# Mutating a nanobody against a Rieske domain protein

The target is a Rieske domain-containing protein from Bacteroidota: MNRLLLIFLLLISFLGCKKDNNANIPYVPVNIYMQTTDPQFIELNAVNSWIYLTGGSRGIIVYKVSNDQFRAFDRHCTFQPENSCALVSVETNNISAIDDCCGSQFLITDGSVLRSPAVMPLKEYNTSFDGATLRIYN

The starting binder is a nanobody of 118 residues: EVQLVESGGGLVQPGRSLTLSCAASGFTVSFFSMGWYRQAPGKQRELVAAIDNDDLIYADSVKGRFTISRDNAKNSIYLQMNSLRPEDTALYYCARDWGGGPGGPGVWGQGTQVTVSS

A model of the two together, with the target as the first chain:
Amino acid sequence: MNRLLLIFLLLISFLGCKKDNNANIPYVPVNIYMQTTDPQFIELNAVNSWIYLTGGSRGIIVYKVSNDQFRAFDRHCTFQPENSCALVSVETNNISAIDDCCGSQFLITDGSVLRSPAVMPLKEYNTSFDGATLRIYN
Amino acid sequence: EVQLVESGGGLVQPGRSLTLSCAASGFTVSFFSMGWYRQAPGKQRELVAAIDNDDLIYADSVKGRFTISRDNAKNSIYLQMNSLRPEDTALYYCARDWGGGPGGPGVWGQGTQVTVSS
């Protein structure tokens, strides 16, 4: 008598399969507007420069790709992210970030893994830039 | 000119309370993570507390006794220190960009001395 309910439950199970690309990093709403011409952001003026911002799960790295493009990554290390020390910091070379607890390294240019044990890239936020205002959001 | 200026340090008896203040200029505290560090004589500088957006982080040795807070209108952060102990004696620094990696936080204050003794 409940064959339609059983078929419906089976269909829900199949439709519930989705690809999680950064599900191990907690979702935190991000909607940051920053005036890139503001003197407080002068360290982000040069191409290939970066700054830290507050926000996201454990902070954000903002990287200037070109005069009209930025990328933004969460500092939450993707290896064992439940550990309180799962945090990446930019190294003195200004191109990679390291989690000192596990030794994982990432490029800040695209968030990709340089060194294990991490295997997933850093969580990336959306950016839009109109020449003056940079928006970082999810 | 980016600056951080700490104040509120002093000599206090064990069990008493003290509030440290850090006034920021040249940047807006709400865009950056902020923290308090301390350095006792002969020891390395250590994180005491940090604030990053809505997240509050404390060293285990101060949990339940110290509270970090931020006042965006005054562009300042604070450290409320209750139940002070002699081992809390240190030079306390305000810093921007807590957890900053091999070079440490990029912007520091000059520090304010806290001495806890009878």

The site is built from strands and loops. The nanobody's first binding loop, CDR1, lies against target Gln40, Phe41 and Thr54. CDR2 meets target Thr54 and Gly55, while the glycine-rich CDR3 reaches target Tyr52, Arg75, Leu87 and Ser89. Residues are numbered sequentially along each chain, not by an antibody scheme.

All structures and outcomes here come from computation, not experiment. Each round mutates the best design so far, called the reference.

Round 1. G99P changes a CDR3 glycine whose backbone hydrogen-bonds to target Arg75 and Ser89. Calculations indicate that it is about neutral toward complex formation, so the reference stays. Proline keeps the Arg75 bond and rests on target Leu87, but binder Trp98 leaves Leu87 and the bonds to Ser89 rearrange. The gains and losses seem to cancel.

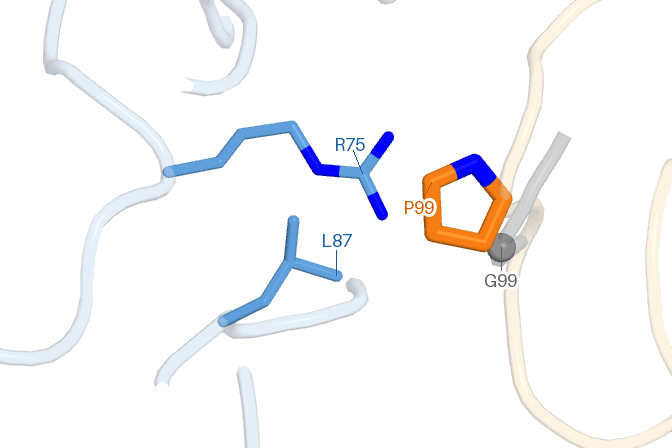
G99P beside target Arg75 and Leu87, with the old residue gray, the new one orange and target residues blue. Here and below, any dashes link polar atoms that lie close in one sampled model; a bond that most other predictions lack is treated as absent in the text.

Round 2. F31I replaces a CDR1 phenylalanine that lies against target Phe41 and shares a backbone hydrogen bond with target Thr54. The predicted outcome for target engagement is a large loss, and Phe31 stays. The variant cannot be placed reliably on the target, so its contacts are unknown. A shorter, branched side chain may be unable to fill the space the ring occupies.

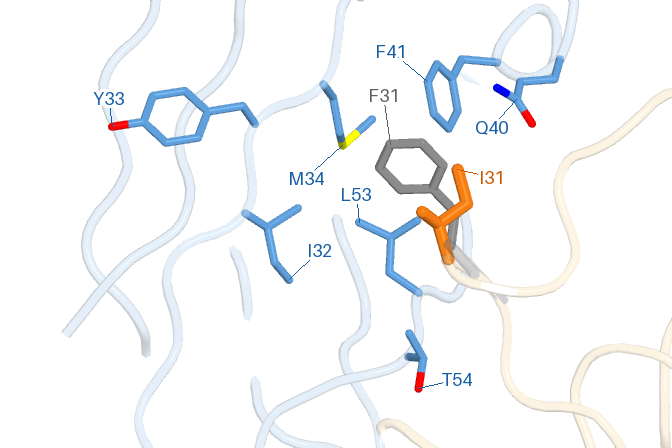
F31I with target residues including Ile32, Met34, Gln40, Phe41 and Thr54.

Round 3. N53H alters a CDR2 asparagine that touches target Gly55 and bonds through its backbone to target Thr54. Modelled recognition of the target roughly equals that of the reference, which is retained. Histidine keeps the backbone bond and loses the Gly55 contact, perhaps offset by a new hydrogen bond from binder Thr28 to target Gln40.

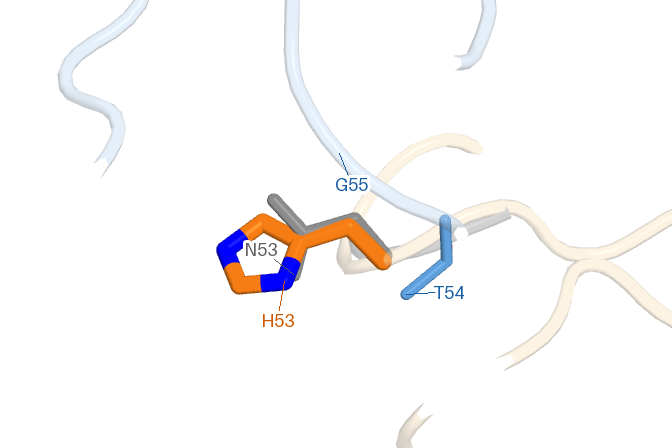
N53H beside target Thr54 and Gly55.

Round 4. T28N changes a CDR1 threonine whose backbone bonds to target Gln40. Calculations indicate that it favors complex formation, and it becomes the reference. Asparagine makes the same bond, while binder Phe31 now also touches Gln40. The benefit may be indirect, arising from how the loop settles.

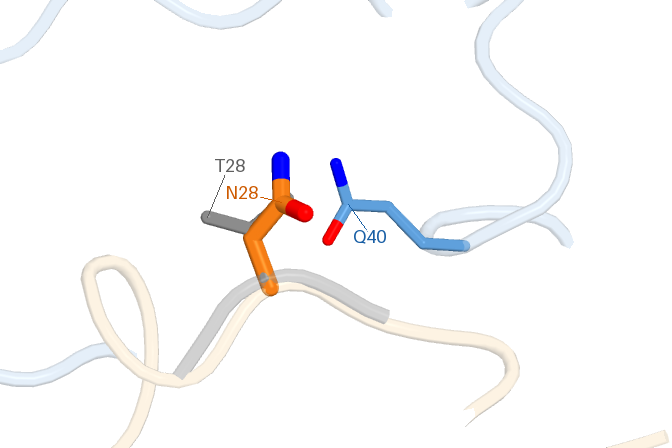
T28N beside target Gln40.

Round 5. F27T replaces a CDR1 phenylalanine that only grazes target Gln40. The predicted result is a loss of engagement, so Phe27 remains. Threonine gains a hydrogen bond to Gln40, but binder Asp97 leaves target Tyr52, and binder Gly101 loses its bond to target Ser89. The ring may support the nanobody's loops in a way a small polar group cannot.

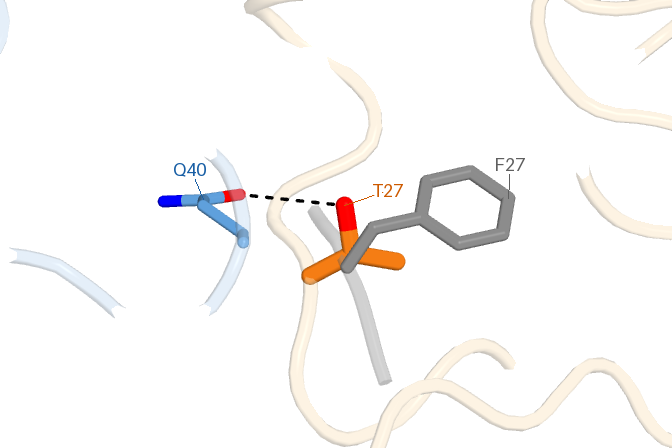
F27T beside target Gln40.

Round 6. G99K+P105R changes two CDR3 residues: Gly99, now bonded through its backbone to target Ser89, and Pro105, which has no lasting target contact. Predicted recognition improves over the reference, and both mutations carry forward. Lys99 lies against target Leu87 and makes a backbone bond to target Arg75. Arg105 spreads across target Glu43, Trp50 and Tyr52 and bonds to the Trp50 backbone. Binder Gly103 gains a backbone bond with target Val90, though binder Asp52 loses contacts. Arginine's flat, positive tip plausibly suits an acidic and aromatic patch, but this round cannot divide the credit.

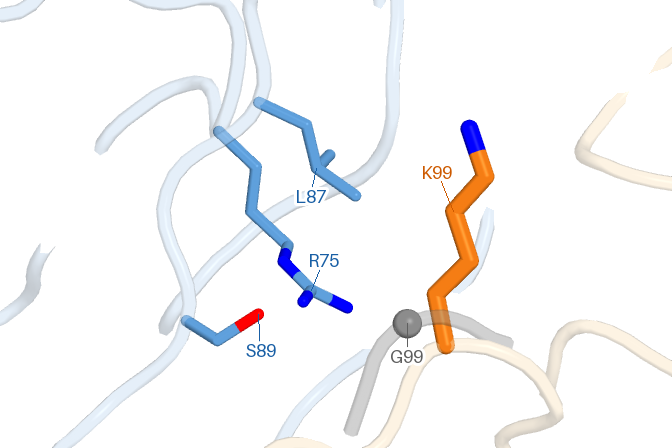
G99K with target Arg75, Leu87 and Ser89.

Round 7. S33D changes a CDR1 serine that hardly reaches target Thr54. The calculations favor complex formation with aspartate, making this the new reference. Asp33 presses against Thr54 and hydrogen-bonds to it, probably because the longer side chain brings a good acceptor within range. In CDR3, the backbone bond to target Arg75 passes from Lys99 to Gly100, which releases target Tyr52.

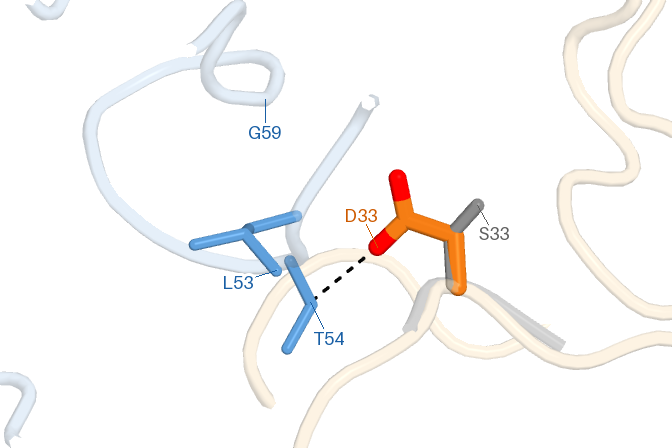
S33D with target Leu53, Thr54 and Gly59.

Round 8. N53G+R105P replaces binder Asn53, which contacts target Thr54, Gly55 and Gly56, and binder Arg105, which covers target Trp50 and Tyr52 and now forms a salt bridge with Glu43. The computed outcome is a loss of engagement, and neither mutation is kept. Gly53 retains only the backbone bond to Thr54, Pro105 makes no stable contact, and binder Gly103 lets go of target Val90. Losing arginine's broad contact is a likely cause, although either mutation could contribute.

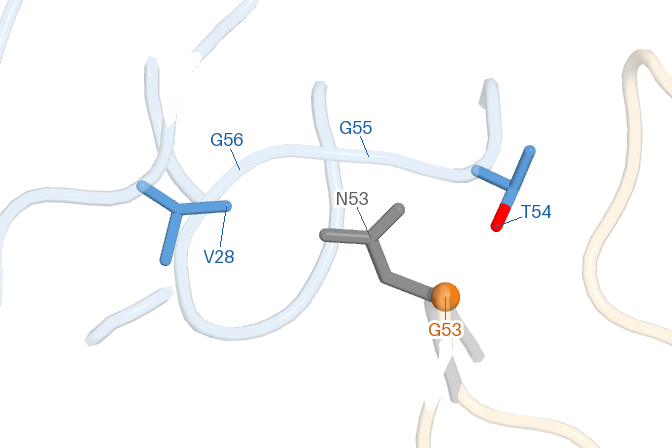
N53G with target Val28, Thr54, Gly55 and Gly56.

Round 9. G100S adds a side chain to a CDR3 glycine whose backbone bonds to target Arg75 and Ser89. Recognition is predicted to be about equal, so the reference stands. Serine loses both bonds and merely brushes target Tyr52, while binder Pro102, Gly103 and Arg105 also shed contacts. The contacts do not explain why this is tolerated.

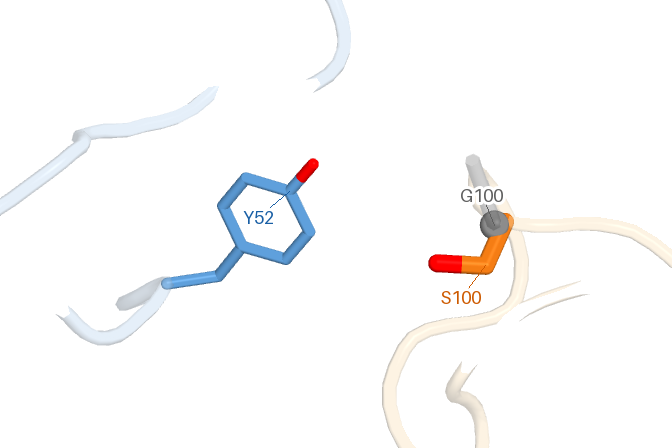
G100S beside target Tyr52.

Round 10. G101K changes the next CDR3 glycine, which lightly touches target Ser89 and Val90. Calculations indicate that it disfavors complex formation, and it is dropped. Lysine leans on Ser89 and forms a salt bridge with the target's Asp100. However, binder Gly100 loses its bonds to target Arg75 and Ser89, and binder Pro102 leaves target Glu91. Accommodating lysine probably costs the loop more than the charge pair returns.

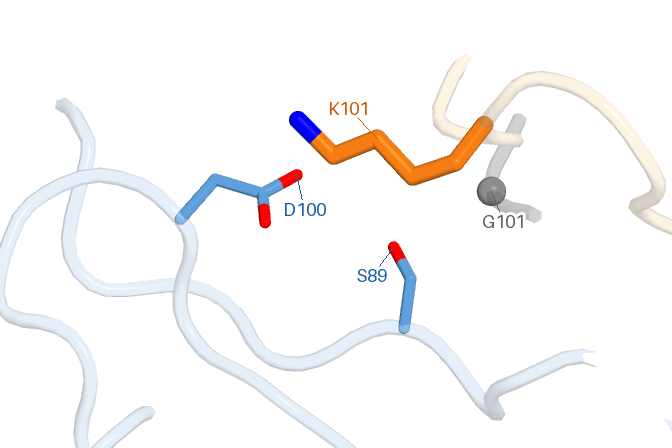
G101K with target Ser89 and Asp100.

Round 11. K99M replaces the CDR3 lysine that lies along target Arg75 and Leu87 and hydrogen-bonds to the backbone of target Arg58. The expected effect on engagement is a loss, so Lys99 stays. Methionine keeps the Leu87 contact and takes over binder Gly100's backbone bonds to target Arg75 and Ser89, but makes no bond to Arg58. Since proline also reaches Leu87 without benefit, lysine's advantage likely lies in its charged, hydrogen-bonding tip.

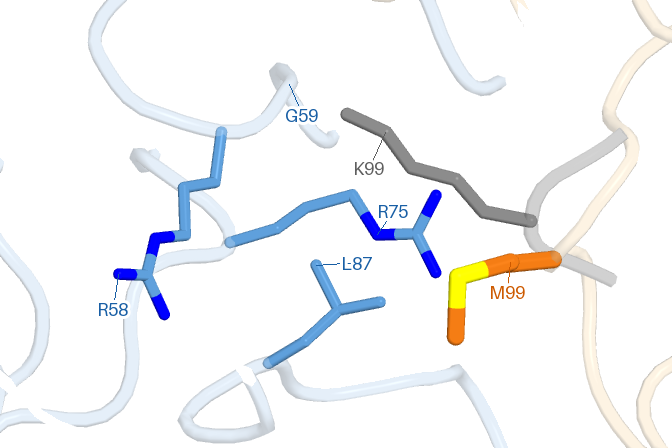
K99M with target Arg58, Gly59, Arg75 and Leu87.

Round 12. P102S replaces a CDR3 proline resting on target Glu91. Modelled recognition is poorer than in the reference, which keeps its proline. Serine gives up Glu91 and only skims target Thr92. The proline ring may supply both a packing surface and stiffness in a flexible loop.

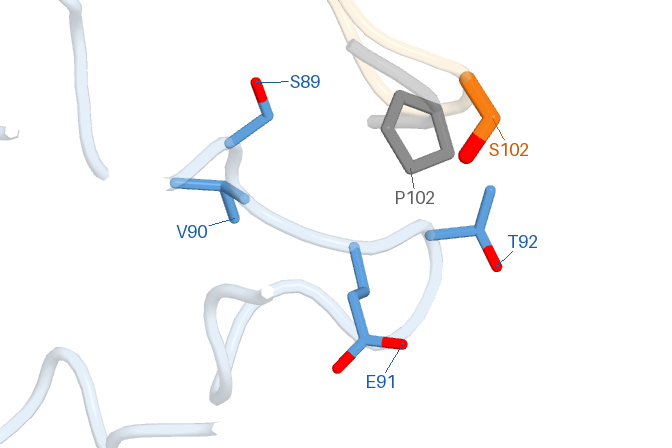
P102S with target Ser89, Val90, Glu91 and Thr92.

Round 13. S30G+P102S pairs the same change near target Glu91 with one at CDR1 Ser30, which scarcely contacts target Thr54. The pair is calculated to disfavor complex formation and is set aside. Gly30 remains marginal, Ser102 now bonds to the backbone of target Val90, and binder Asn28 settles against target Gln40. Given the previous round, losing proline could account for the result, leaving the effect of S30G unclear.

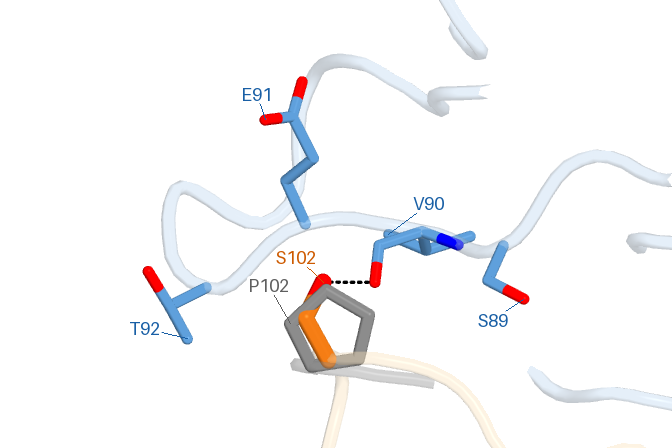
P102S in the double mutant, with target Ser89, Val90, Glu91 and Thr92.

Round 14. D33N+R105P changes binder Asp33, bonded to target Thr54, and binder Arg105, seated on target Glu43, Trp50 and Tyr52. The predicted outcome is a large loss of engagement, and the reference holds. Asn33 only grazes target Thr54 and Arg75, and Pro105 has no lasting partner. The nanobody shifts: its Asp52 gains a salt bridge with Arg75, while its Asp97 leaves Tyr52. Weakening two loops at once may unseat the binder, but neither mutation is tested alone.

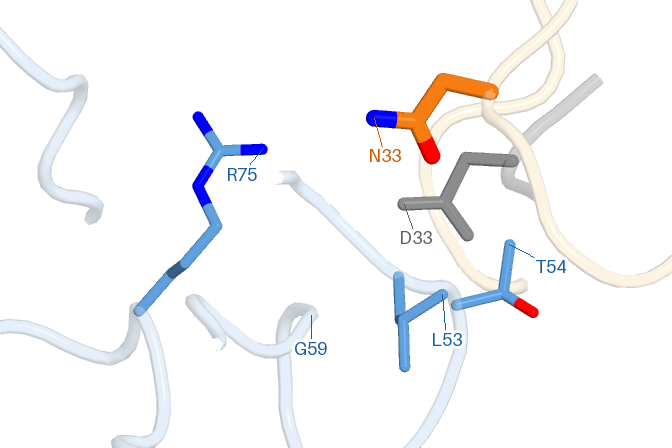
D33N with target Leu53, Thr54, Gly59 and Arg75.

Round 15. D97I replaces a CDR3 aspartate that sits against target Tyr52. Predicted recognition is far poorer than in the reference, so Asp97 stays. Isoleucine finds no consistent contact. Despite some gains elsewhere, binder Phe32 and Asp33 lose their packing against target Phe41 and Thr54, respectively, and binder Arg96 loses its salt bridge with target Glu43. Such scattered losses suggest that a branched, hydrophobic residue at the base of CDR3 disturbs the overall fit.

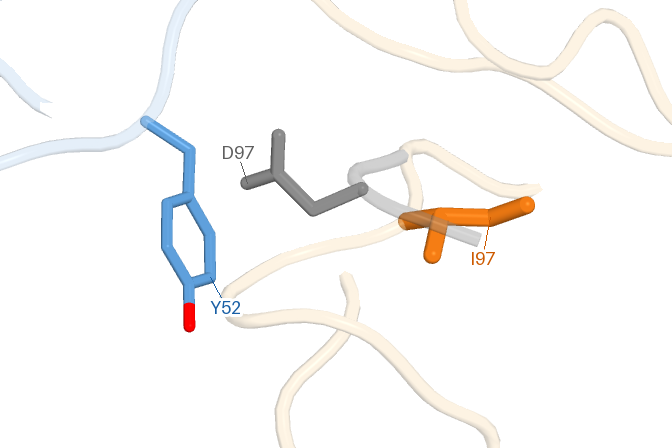
D97I beside target Tyr52.

The best design is the reference from round 7, carrying T28N+S33D+G99K+P105R. It has a confidently modelled interface and is predicted to engage the target far better than the starting nanobody.

Its sequence is: EVQLVESGGGLVQPGRSLTLSCAASGFNVSFFDMGWYRQAPGKQRELVAAIDNDDLIYADSVKGRFTISRDNAKNSIYLQMNSLRPEDTALYYCARDWKGGPGGRGVWGQGTQVTVSS

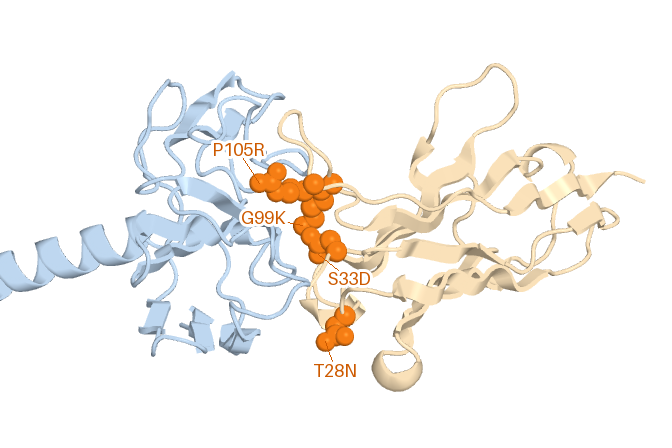
The final complex, with the target pale blue, the binder pale orange and the side chains that differ from the start as orange spheres.

In CDR1, the predictions favor an aromatic ring at position 31, against target Ile32, Met34, Gln40 and Phe41, with binder Phe32 alongside on target Phe41 and Ile51. They prefer phenylalanine at 27 and asparagine at 28 near target Gln40, and aspartate at 33 to hydrogen-bond with target Thr54. In CDR2, position 53 holds Thr54 through its backbone and accepts asparagine or histidine.

In CDR3, they favor a short, polar Asp97 on target Tyr52, a rigid Pro102 on target Glu91, and long, positive side chains at 99 and 105. Lys99 reaches the backbone of target Arg58, while Arg105 covers target Trp50 and Tyr52 and joins binder Arg96 in pairing with target Glu43.

The predictions argue most strongly against isoleucine at 31 or 97 and against D33N+R105P. They also discourage threonine at 27 and lysine at 101, each of which gains an attractive polar bond while existing contacts elsewhere fall away.